# Reshaping a minibinder against a heavy-metal-associated domain

A glutamate projects from a strand near the start of the target, a heavy-metal-associated domain-containing protein from the Terrabacteria group. In the starting complex it forms a salt bridge with the first helix of a 90-residue minibinder, whose second strand pairs with the target through backbone hydrogen bonds. All structures and changes in binding described here come from computation, not measurement.

Target sequence: MTLSTTEHATLHAPDISCGHCVSTVQDAVGKLDGVSQVHASAETKFVDVDFDPTATSVESISRTLADAGYPVQS

Starting binder: MMILSAPLKYEDKVRKIMKRLEKKLEKRGIEAYLRIEALIAGEHSRVDLIITYEDGKEGFKRIEKILEEVLEELGLYKELPYSIEEAPPN

Structure prediction before any mutation:
């Protein structure tokens, strides 16, 4: 096998400030079809996502974050 | 492993490189693992094509030669601002 079915994105969302924010972000992104792991940090303001690129995309993940109130610095 | 890095705005081109490389590796029966990793962080945004291969330095040289073929075929050899790094497997 020469091609991964899982990709990784690290996204900077500077408005993540607290544990509640982290839970909100992780819940929202985690509900996306194709997301297998999500981790958000209030300390670093980064969101780390493992996802299936045939089911979702960085664009969809970014839109989900923005809709939840935590737009990605792109 | 081998990491090809470019500014995120070239993601479509890096993905074309990955797809063409995958086809060449498959046709030649070469075992390798290809993955895209993206960083979205303002001016620091980048896309990485990560290539994990066998046979150490010999594997690196083999992959490097095929990647050069891909870059030339796609017209990206001097048009894409990329870097290539050899790194230990994770």
């Amino acid at each position: 096998m020469t091609l991964s079915t899982t990709e990784h994105a690290t996204l900077h969302a500077p408005d993540i400030s607290c544990g509640h924010c982290v839970s909100t972000v992780q819940d929202a992104v985690g509900k996306l079809d194709g997301v297998s792991q999500v981790h958000a940090s209030a300390e670093t303001k980064f969101v780390d996502v493992d996802f299936d690129p045939t089911a979702t995309s960085v664009e969809s993940i970014s839109r989900t974050l923005a809709d939840a109130g935590y737009p990605v610095q792109s | 492993m081998m990491i090809l890095s470019a500014p995120l705005k070239y993601e479509d081109k890096v993905r074309k490189i990955m797809k063409r490389l995958e086809k060449k590796l498959e046709k030649r029966g070469i075992e390798a693992y290809l993955r895209i990793e993206a960083l979205i962080a303002g001016e620091h945004s980048r896309v990485d094509l990560i290539i994990t291969y066998e046979d150490g330095k010999e594997g690196f040289k083999r992959i490097e030669k095929i990647l050069e073929e891909v870059l030339e075929e796609l017209g990206l050899y001097k048009e894409l601002p990329y870097s290539i790094e050899e790194a230990p497997p994770n």

Each round makes one mutation in the working design, meaning the best binder so far, and is judged against that design.

## Round 1: p.Ile40Val

Binder Ile40, on the pairing strand, makes backbone hydrogen bonds with target Thr10 and His12 and rests against Leu11, Val58, Val72 and Ser74. The calculation is indifferent to shortening it to valine, so isoleucine stays.

Valine loses target Val58 but keeps the other partners, suggesting that a smaller branched hydrophobe does much the same job.

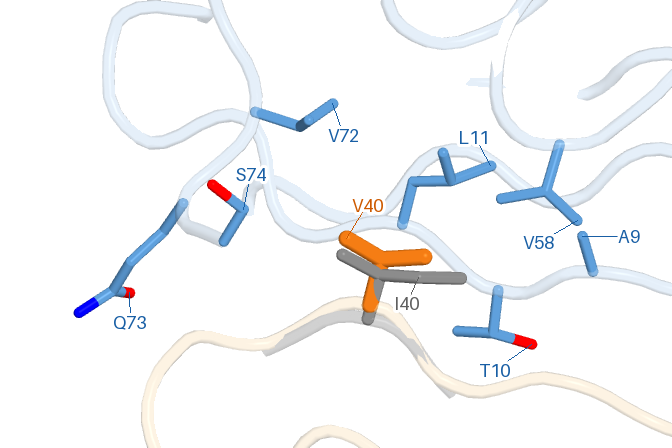
The p.Ile40Val site with target Leu11, Val58, Val72 and Ser74, showing the old side chain in gray, the new one in orange and target residues in blue. Only one of the repeated predictions is pictured each time, with dashes for its possible hydrogen bonds; some don't hold up in repeat predictions, and the text doesn't count them.

## Round 2: p.Leu39Glu

Binder Leu39 lies against target Thr10. Glutamate in its place is predicted to destabilize the complex and is discarded.

The new side chain still meets the threonine. A carboxylate is costly to shield from water, which may make it a poorer neighbor than leucine.

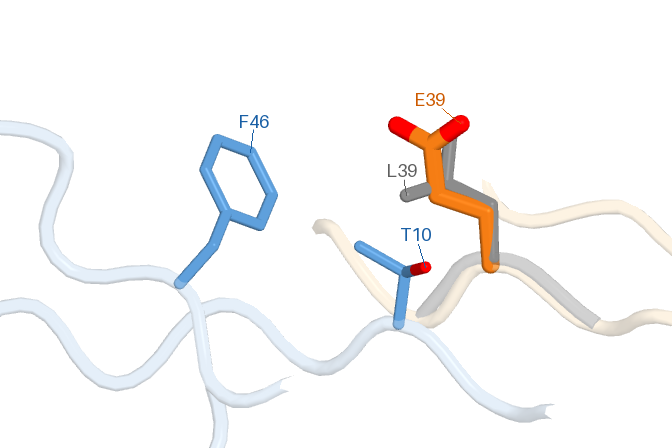
The p.Leu39Glu mutation beside target Thr10 and Phe46.

## Round 3: p.Gly42Asn

In the loop after the strand, binder Gly42 forms a backbone hydrogen bond with target Gln73. Asparagine is strongly disfavored by the calculation, and glycine remains.

The bond survives, and the added side chain contacts target Gln73 and Ser74. Those contacts may bring crowding, or the loop may need a conformation that glycine adopts more easily.

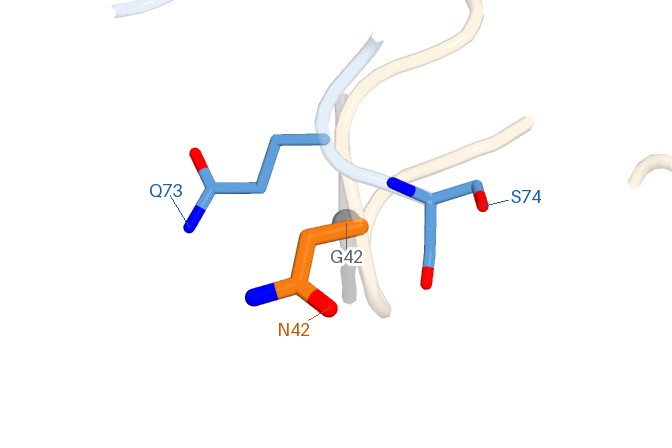
Target Gln73 and Ser74 around p.Gly42Asn.

## Round 4: p.Arg15Ile

Binder Arg15, on the first helix, supplies the salt bridge to target Glu7. Isoleucine leaves predicted stability about the same and is not adopted.

It only grazes target Glu7 and Pro53. Binder Ala38 gains contact with target Ala9, while binder Met18 and Leu34 lose target Leu3, and Leu34 loses its backbone bond to target Thr2. The salt bridge appears dispensable, although these shifts complicate the comparison.

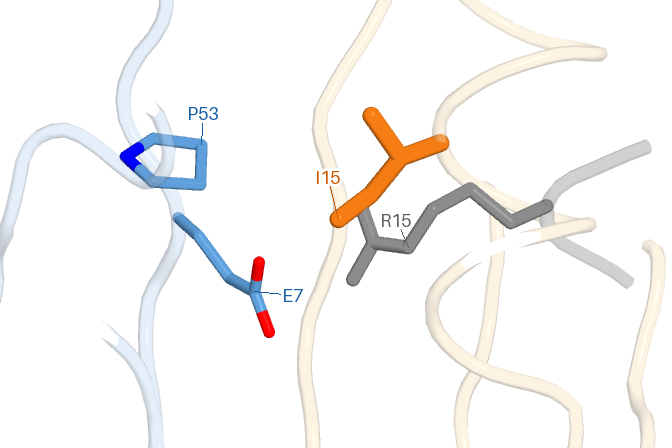
The p.Arg15Ile mutation with target Glu7 and Pro53.

## Round 5: p.Ala38Gly

Binder Ala38 pairs through its backbone with target His8 and Thr10. Removing its methyl group is neither favored nor disfavored by the calculation, so alanine stays.

Glycine preserves the pairing, although binder Glu22 and Leu34 lose contacts with target Thr2. The methyl group probably contributes little.

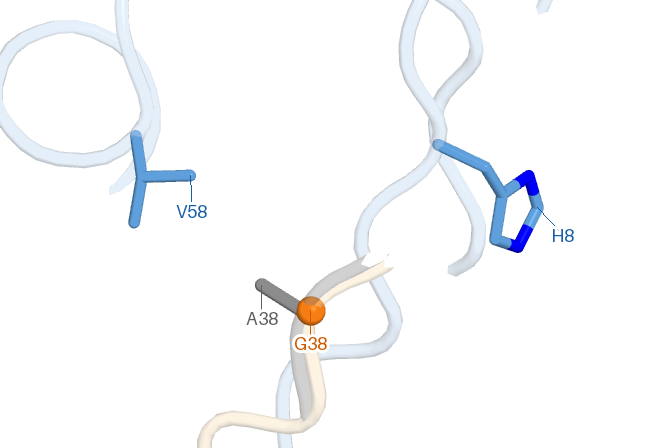
The p.Ala38Gly site near target His8 and Val58.

## Round 6: p.Leu34Met

Early in the strand, binder Leu34 makes backbone bonds with target Thr2 and Ser4 and leans on Thr2 and Leu3. Methionine is predicted to stabilize the complex and enters the working design.

Met34 keeps the backbone bonds and lies against target Met1 and Leu3. Binder Glu22, Leu25 and Glu26 now also touch that Met1, while Glu22 lets go of target Thr2. The longer, flexible side chain plausibly helps a hydrophobic cluster form around the target's amino terminus.

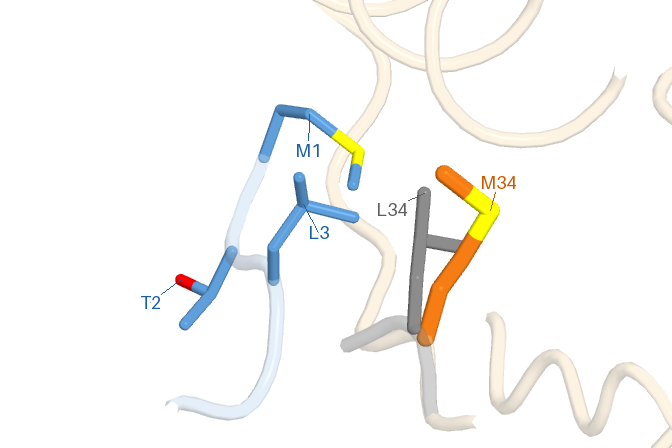
Target Met1, Thr2 and Leu3 around p.Leu34Met.

## Round 7: p.Arg35His

Binder Arg35 only brushes target Ser4 and Thr6 in the current model. The calculation disfavors histidine, so arginine is retained.

Histidine makes similarly faint contacts, and binder Glu37 parts from target His8. These small changes do not clearly explain the result, though losing arginine's reach and positive charge may matter.

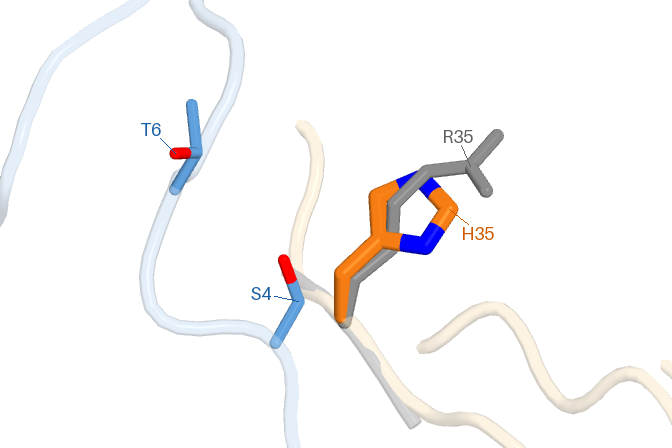
The p.Arg35His mutation beside target Ser4 and Thr6.

## Round 8: p.Glu37Asn

Binder Glu37, midway along the strand, sits against target His8. With asparagine, computed stability is essentially unchanged, and glutamate stays.

Asparagine touches the same histidine, so this contact does not seem to require a negative charge.

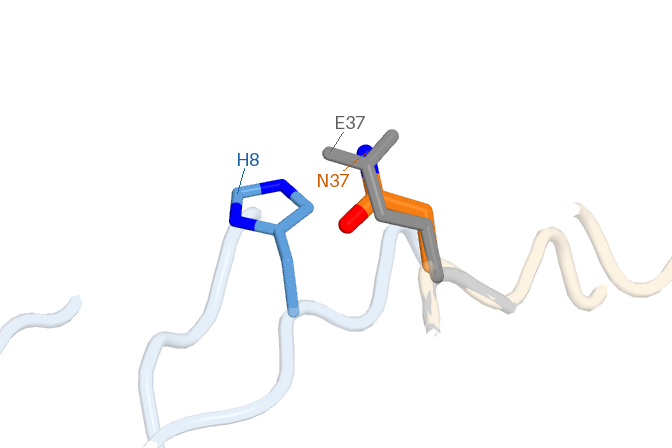
The p.Glu37Asn site with target His8.

## Round 9: p.Leu25Ser

From the first helix, binder Leu25 contacts target Met1. A change to serine is predicted to destabilize the complex and is dropped.

Serine has no lasting contact with the target. Binder Met18 and Glu22 also lose target Leu3, and binder Glu26 loses target Met1. Leucine's nonpolar bulk probably supports the whole cluster in a way that a small polar group cannot.

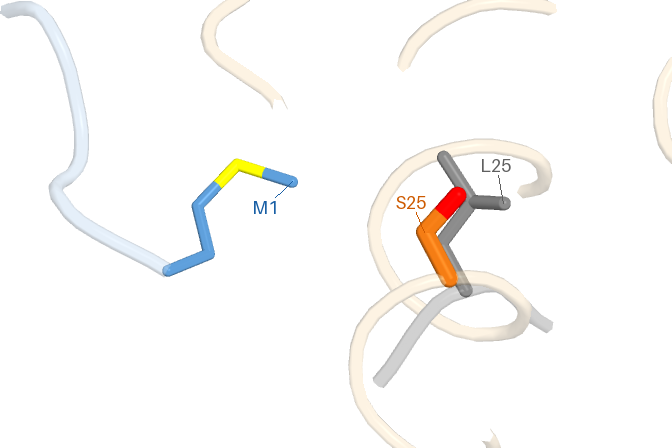
Target Met1 beside p.Leu25Ser.

## Round 10: p.Tyr33Thr

Binder Tyr33, on the strand, lies against target Thr2 and Ser4 and hydrogen-bonds to the latter. Threonine is neutral in the calculation, and the working design keeps tyrosine.

Only a glancing contact with target Thr2 remains, which suggests that the ring and its hydrogen bond bring little net benefit.

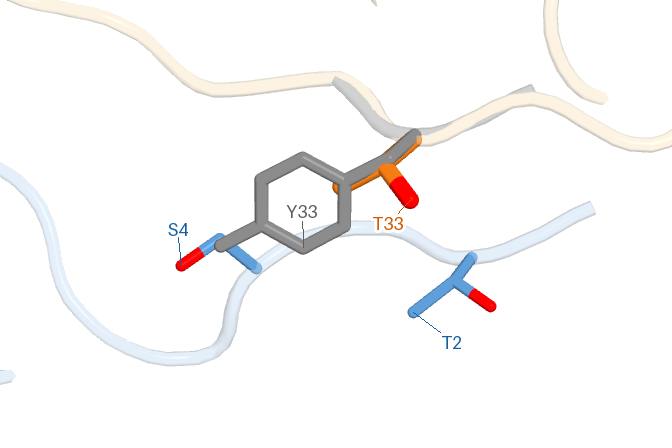
The p.Tyr33Thr mutation with target Thr2 and Ser4.

## Round 11: p.Glu22Ala

Binder Glu22, on the helix, touches target Met1 and Leu3. Trimming it to alanine makes no clear difference to predicted binding, so the mutation is not taken up in this round.

Alanine reaches both residues too. The part of the side chain nearest the backbone seems sufficient for these contacts.

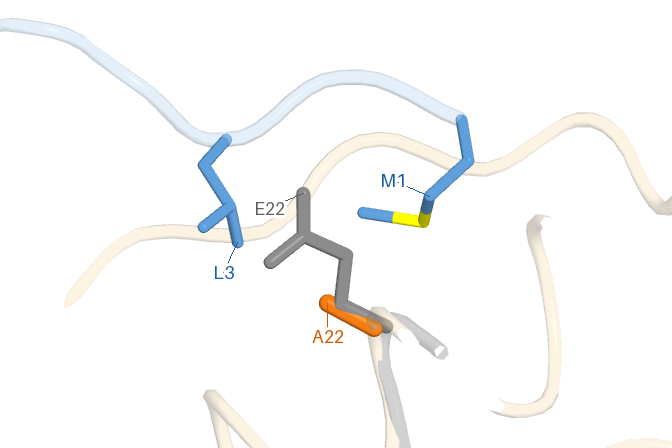
The p.Glu22Ala site near target Met1 and Leu3.

## Round 12: p.Ala41Tyr

Binder Ala41, in the loop, is just within reach of target His12, Phe46 and Gln73. The calculation rates tyrosine about equally, and alanine stays.

The ring settles against all of these residues. The added contact may be offset by the cost of immobilizing a large side chain and displacing water from polar groups.

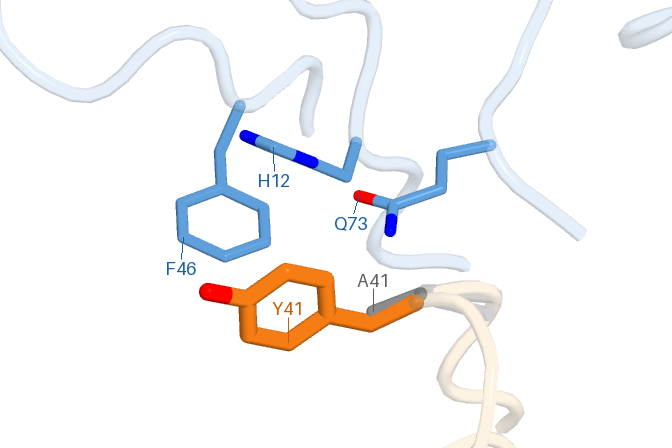
Target His12, Phe46 and Gln73 around p.Ala41Tyr.

## Round 13: p.Ile36Glu

At the center of the strand, binder Ile36 rests on target Glu7 and shares a backbone bond with target His8. Glutamate is predicted to destabilize the complex severely and is rejected.

The binder can no longer be placed reliably, so no new contacts can be described. A likely cause is repulsion from target Glu7, compounded by the loss of a hydrophobic residue well suited to strands.

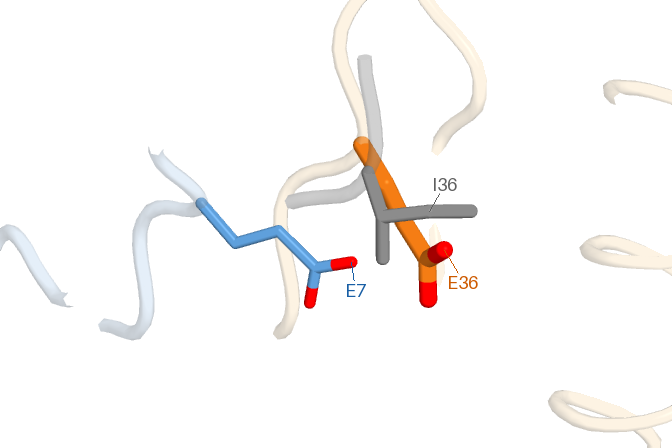
The p.Ile36Glu mutation with target Glu7.

## Round 14: p.Ala38Leu

Binder Ala38 still holds target His8 and Thr10 through backbone bonds. Leucine is favored by the calculation and joins Met34 in the working design.

It keeps those bonds and reaches target Ala9, while binder Glu37 loses contact with target His8. The larger side chain probably fills space that alanine and glycine both leave open.

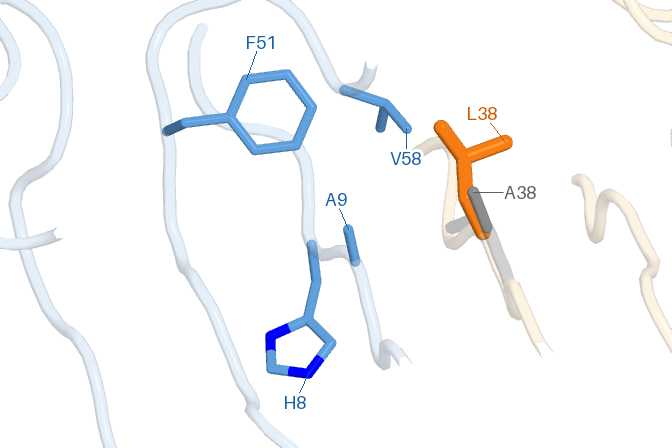
The p.Ala38Leu site with target His8, Ala9, Phe51 and Val58.

## Round 15: p.Leu38Thr

Binder Leu38 now combines strand pairing with contact to target Ala9. Threonine is predicted to serve about as well, so leucine remains.

Threonine preserves the pairing and touches target Val58 instead, and binder Glu37 regains target His8. Taken together, the variants suggest that this position benefits from a side chain larger than alanine, which need not be wholly nonpolar.

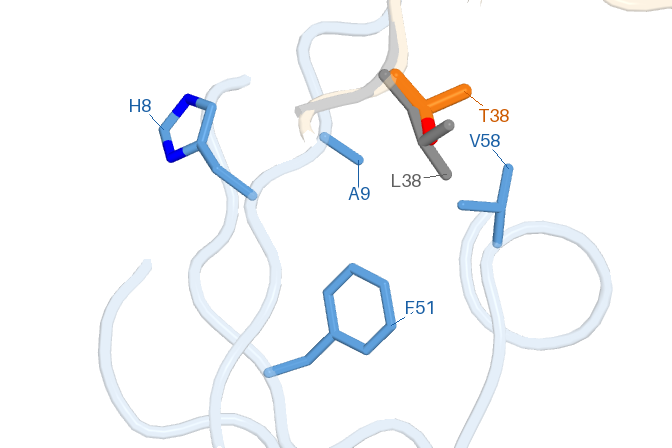
Target His8, Ala9, Phe51 and Val58 around p.Leu38Thr.

## Round 16: p.Ile36Leu

Binder Ile36, which contacts target Glu7 and pairs with His8, is exchanged for its isomer leucine. The calculation shows no clear preference, and isoleucine stays.

Leucine keeps both interactions, although binder Leu38 loses target Ala9. Set beside the glutamate result, this suggests that nonpolar character matters more here than the branching pattern.

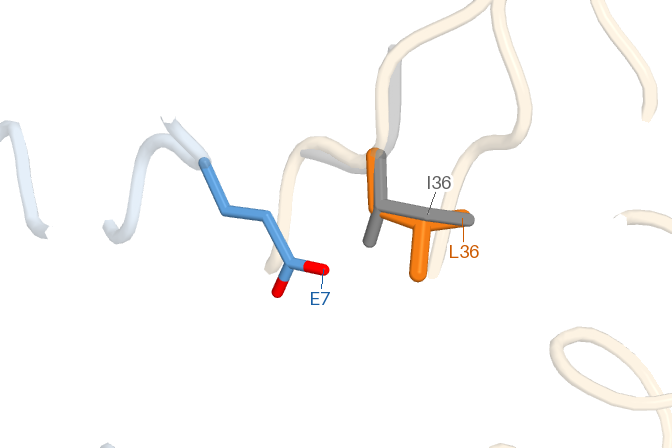
Target Glu7 beside p.Ile36Leu.

## Round 17: p.Arg35Glu

In the model of the present working design, binder Arg35 lies against target Ser4 and forms a salt bridge with target Asp50. Reversing its charge with glutamate is predicted to destabilize the complex, so arginine is kept.

Glutamate loses the bridge and merely skims target Ser4, and binder Glu26 loses target Met1. A preference for positive charge near the aspartate would fit both this result and the histidine one, although the bridge does not appear in every model.

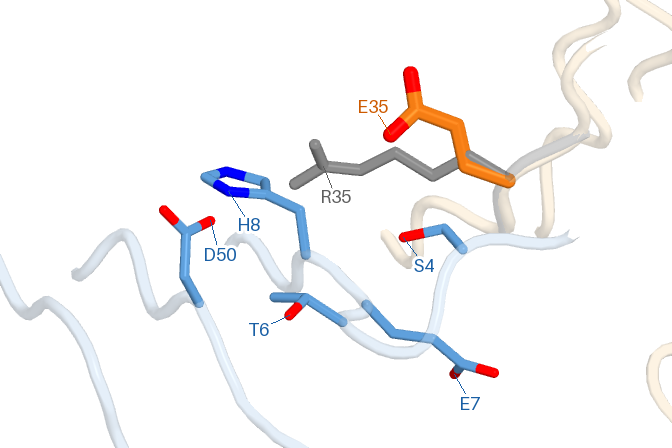
The p.Arg35Glu mutation with target Ser4, Thr6 and Asp50.

## Round 18: p.Glu22Ala

Binder Glu22, still against target Met1 and Leu3, is again changed to alanine, now with Leu38 present in the binder. This time the calculation favors the mutation, and it is carried forward.

Alanine keeps the same partners, so the contacts do not explain the difference from round 11. Removing a charge beside a hydrophobic cluster may help, but the benefit could depend on Leu38 or reflect variation between predictions.

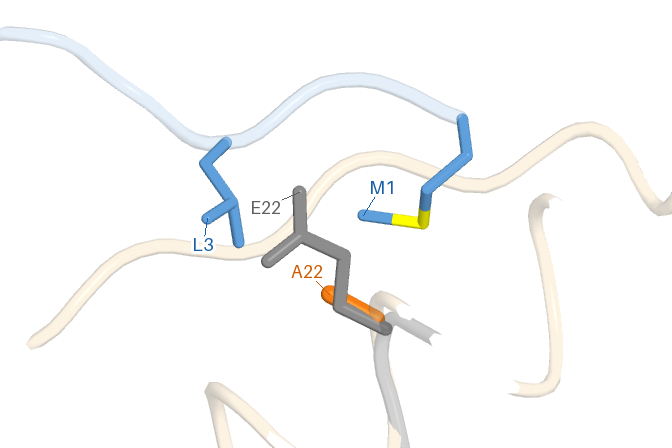
Target Met1 and Leu3 around p.Glu22Ala.

## The resulting design: p.Glu22Ala/p.Leu34Met/p.Ala38Leu

The best design overall carries these three mutations. The calculation strongly favors it over the starting binder, and its interface is modelled with confidence.

Final binder: MMILSAPLKYEDKVRKIMKRLAKKLEKRGIEAYMRIELLIAGEHSRVDLIITYEDGKEGFKRIEKILEEVLEELGLYKELPYSIEEAPPN

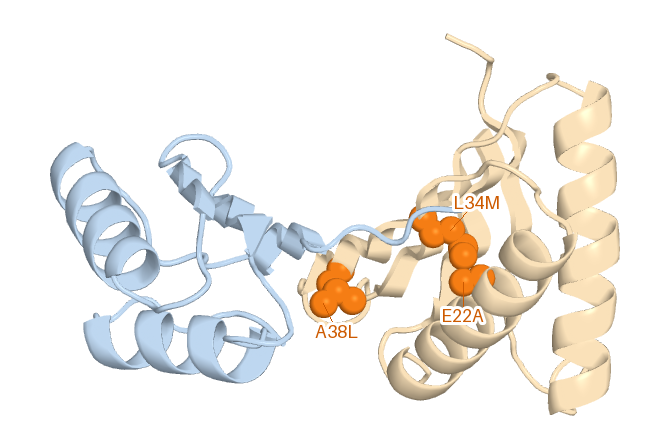
The whole final complex, with the target in pale blue, the binder in pale orange and the side chains of p.Glu22Ala/p.Leu34Met/p.Ala38Leu as orange spheres.

## What this target wants from a binder

The predictions favor a binder strand that pairs with the target from Thr2 to His12, through the backbone of binder positions 34, 36, 38 and 40. Along it, they favor isoleucine or leucine at 36, leucine or threonine at 38, leucine at 39, and isoleucine or valine at 40. Arginine is preferred at 35, within reach of target Asp50, and glycine at 42, beside target Gln73.

They also favor nonpolar surroundings for target Met1 and Leu3, supplied by binder Met34 and Leu25, with less consistent support for Ala22.

The binder changes to avoid, by these predictions, are above all glutamate at 36 and asparagine at 42, followed by glutamate at 35 or 39, histidine at 35 and serine at 25. Binder positions 15, 33, 37 and 41 each tolerate the one replacement tried, so gaining or losing a visible contact does not by itself imply a change in predicted affinity.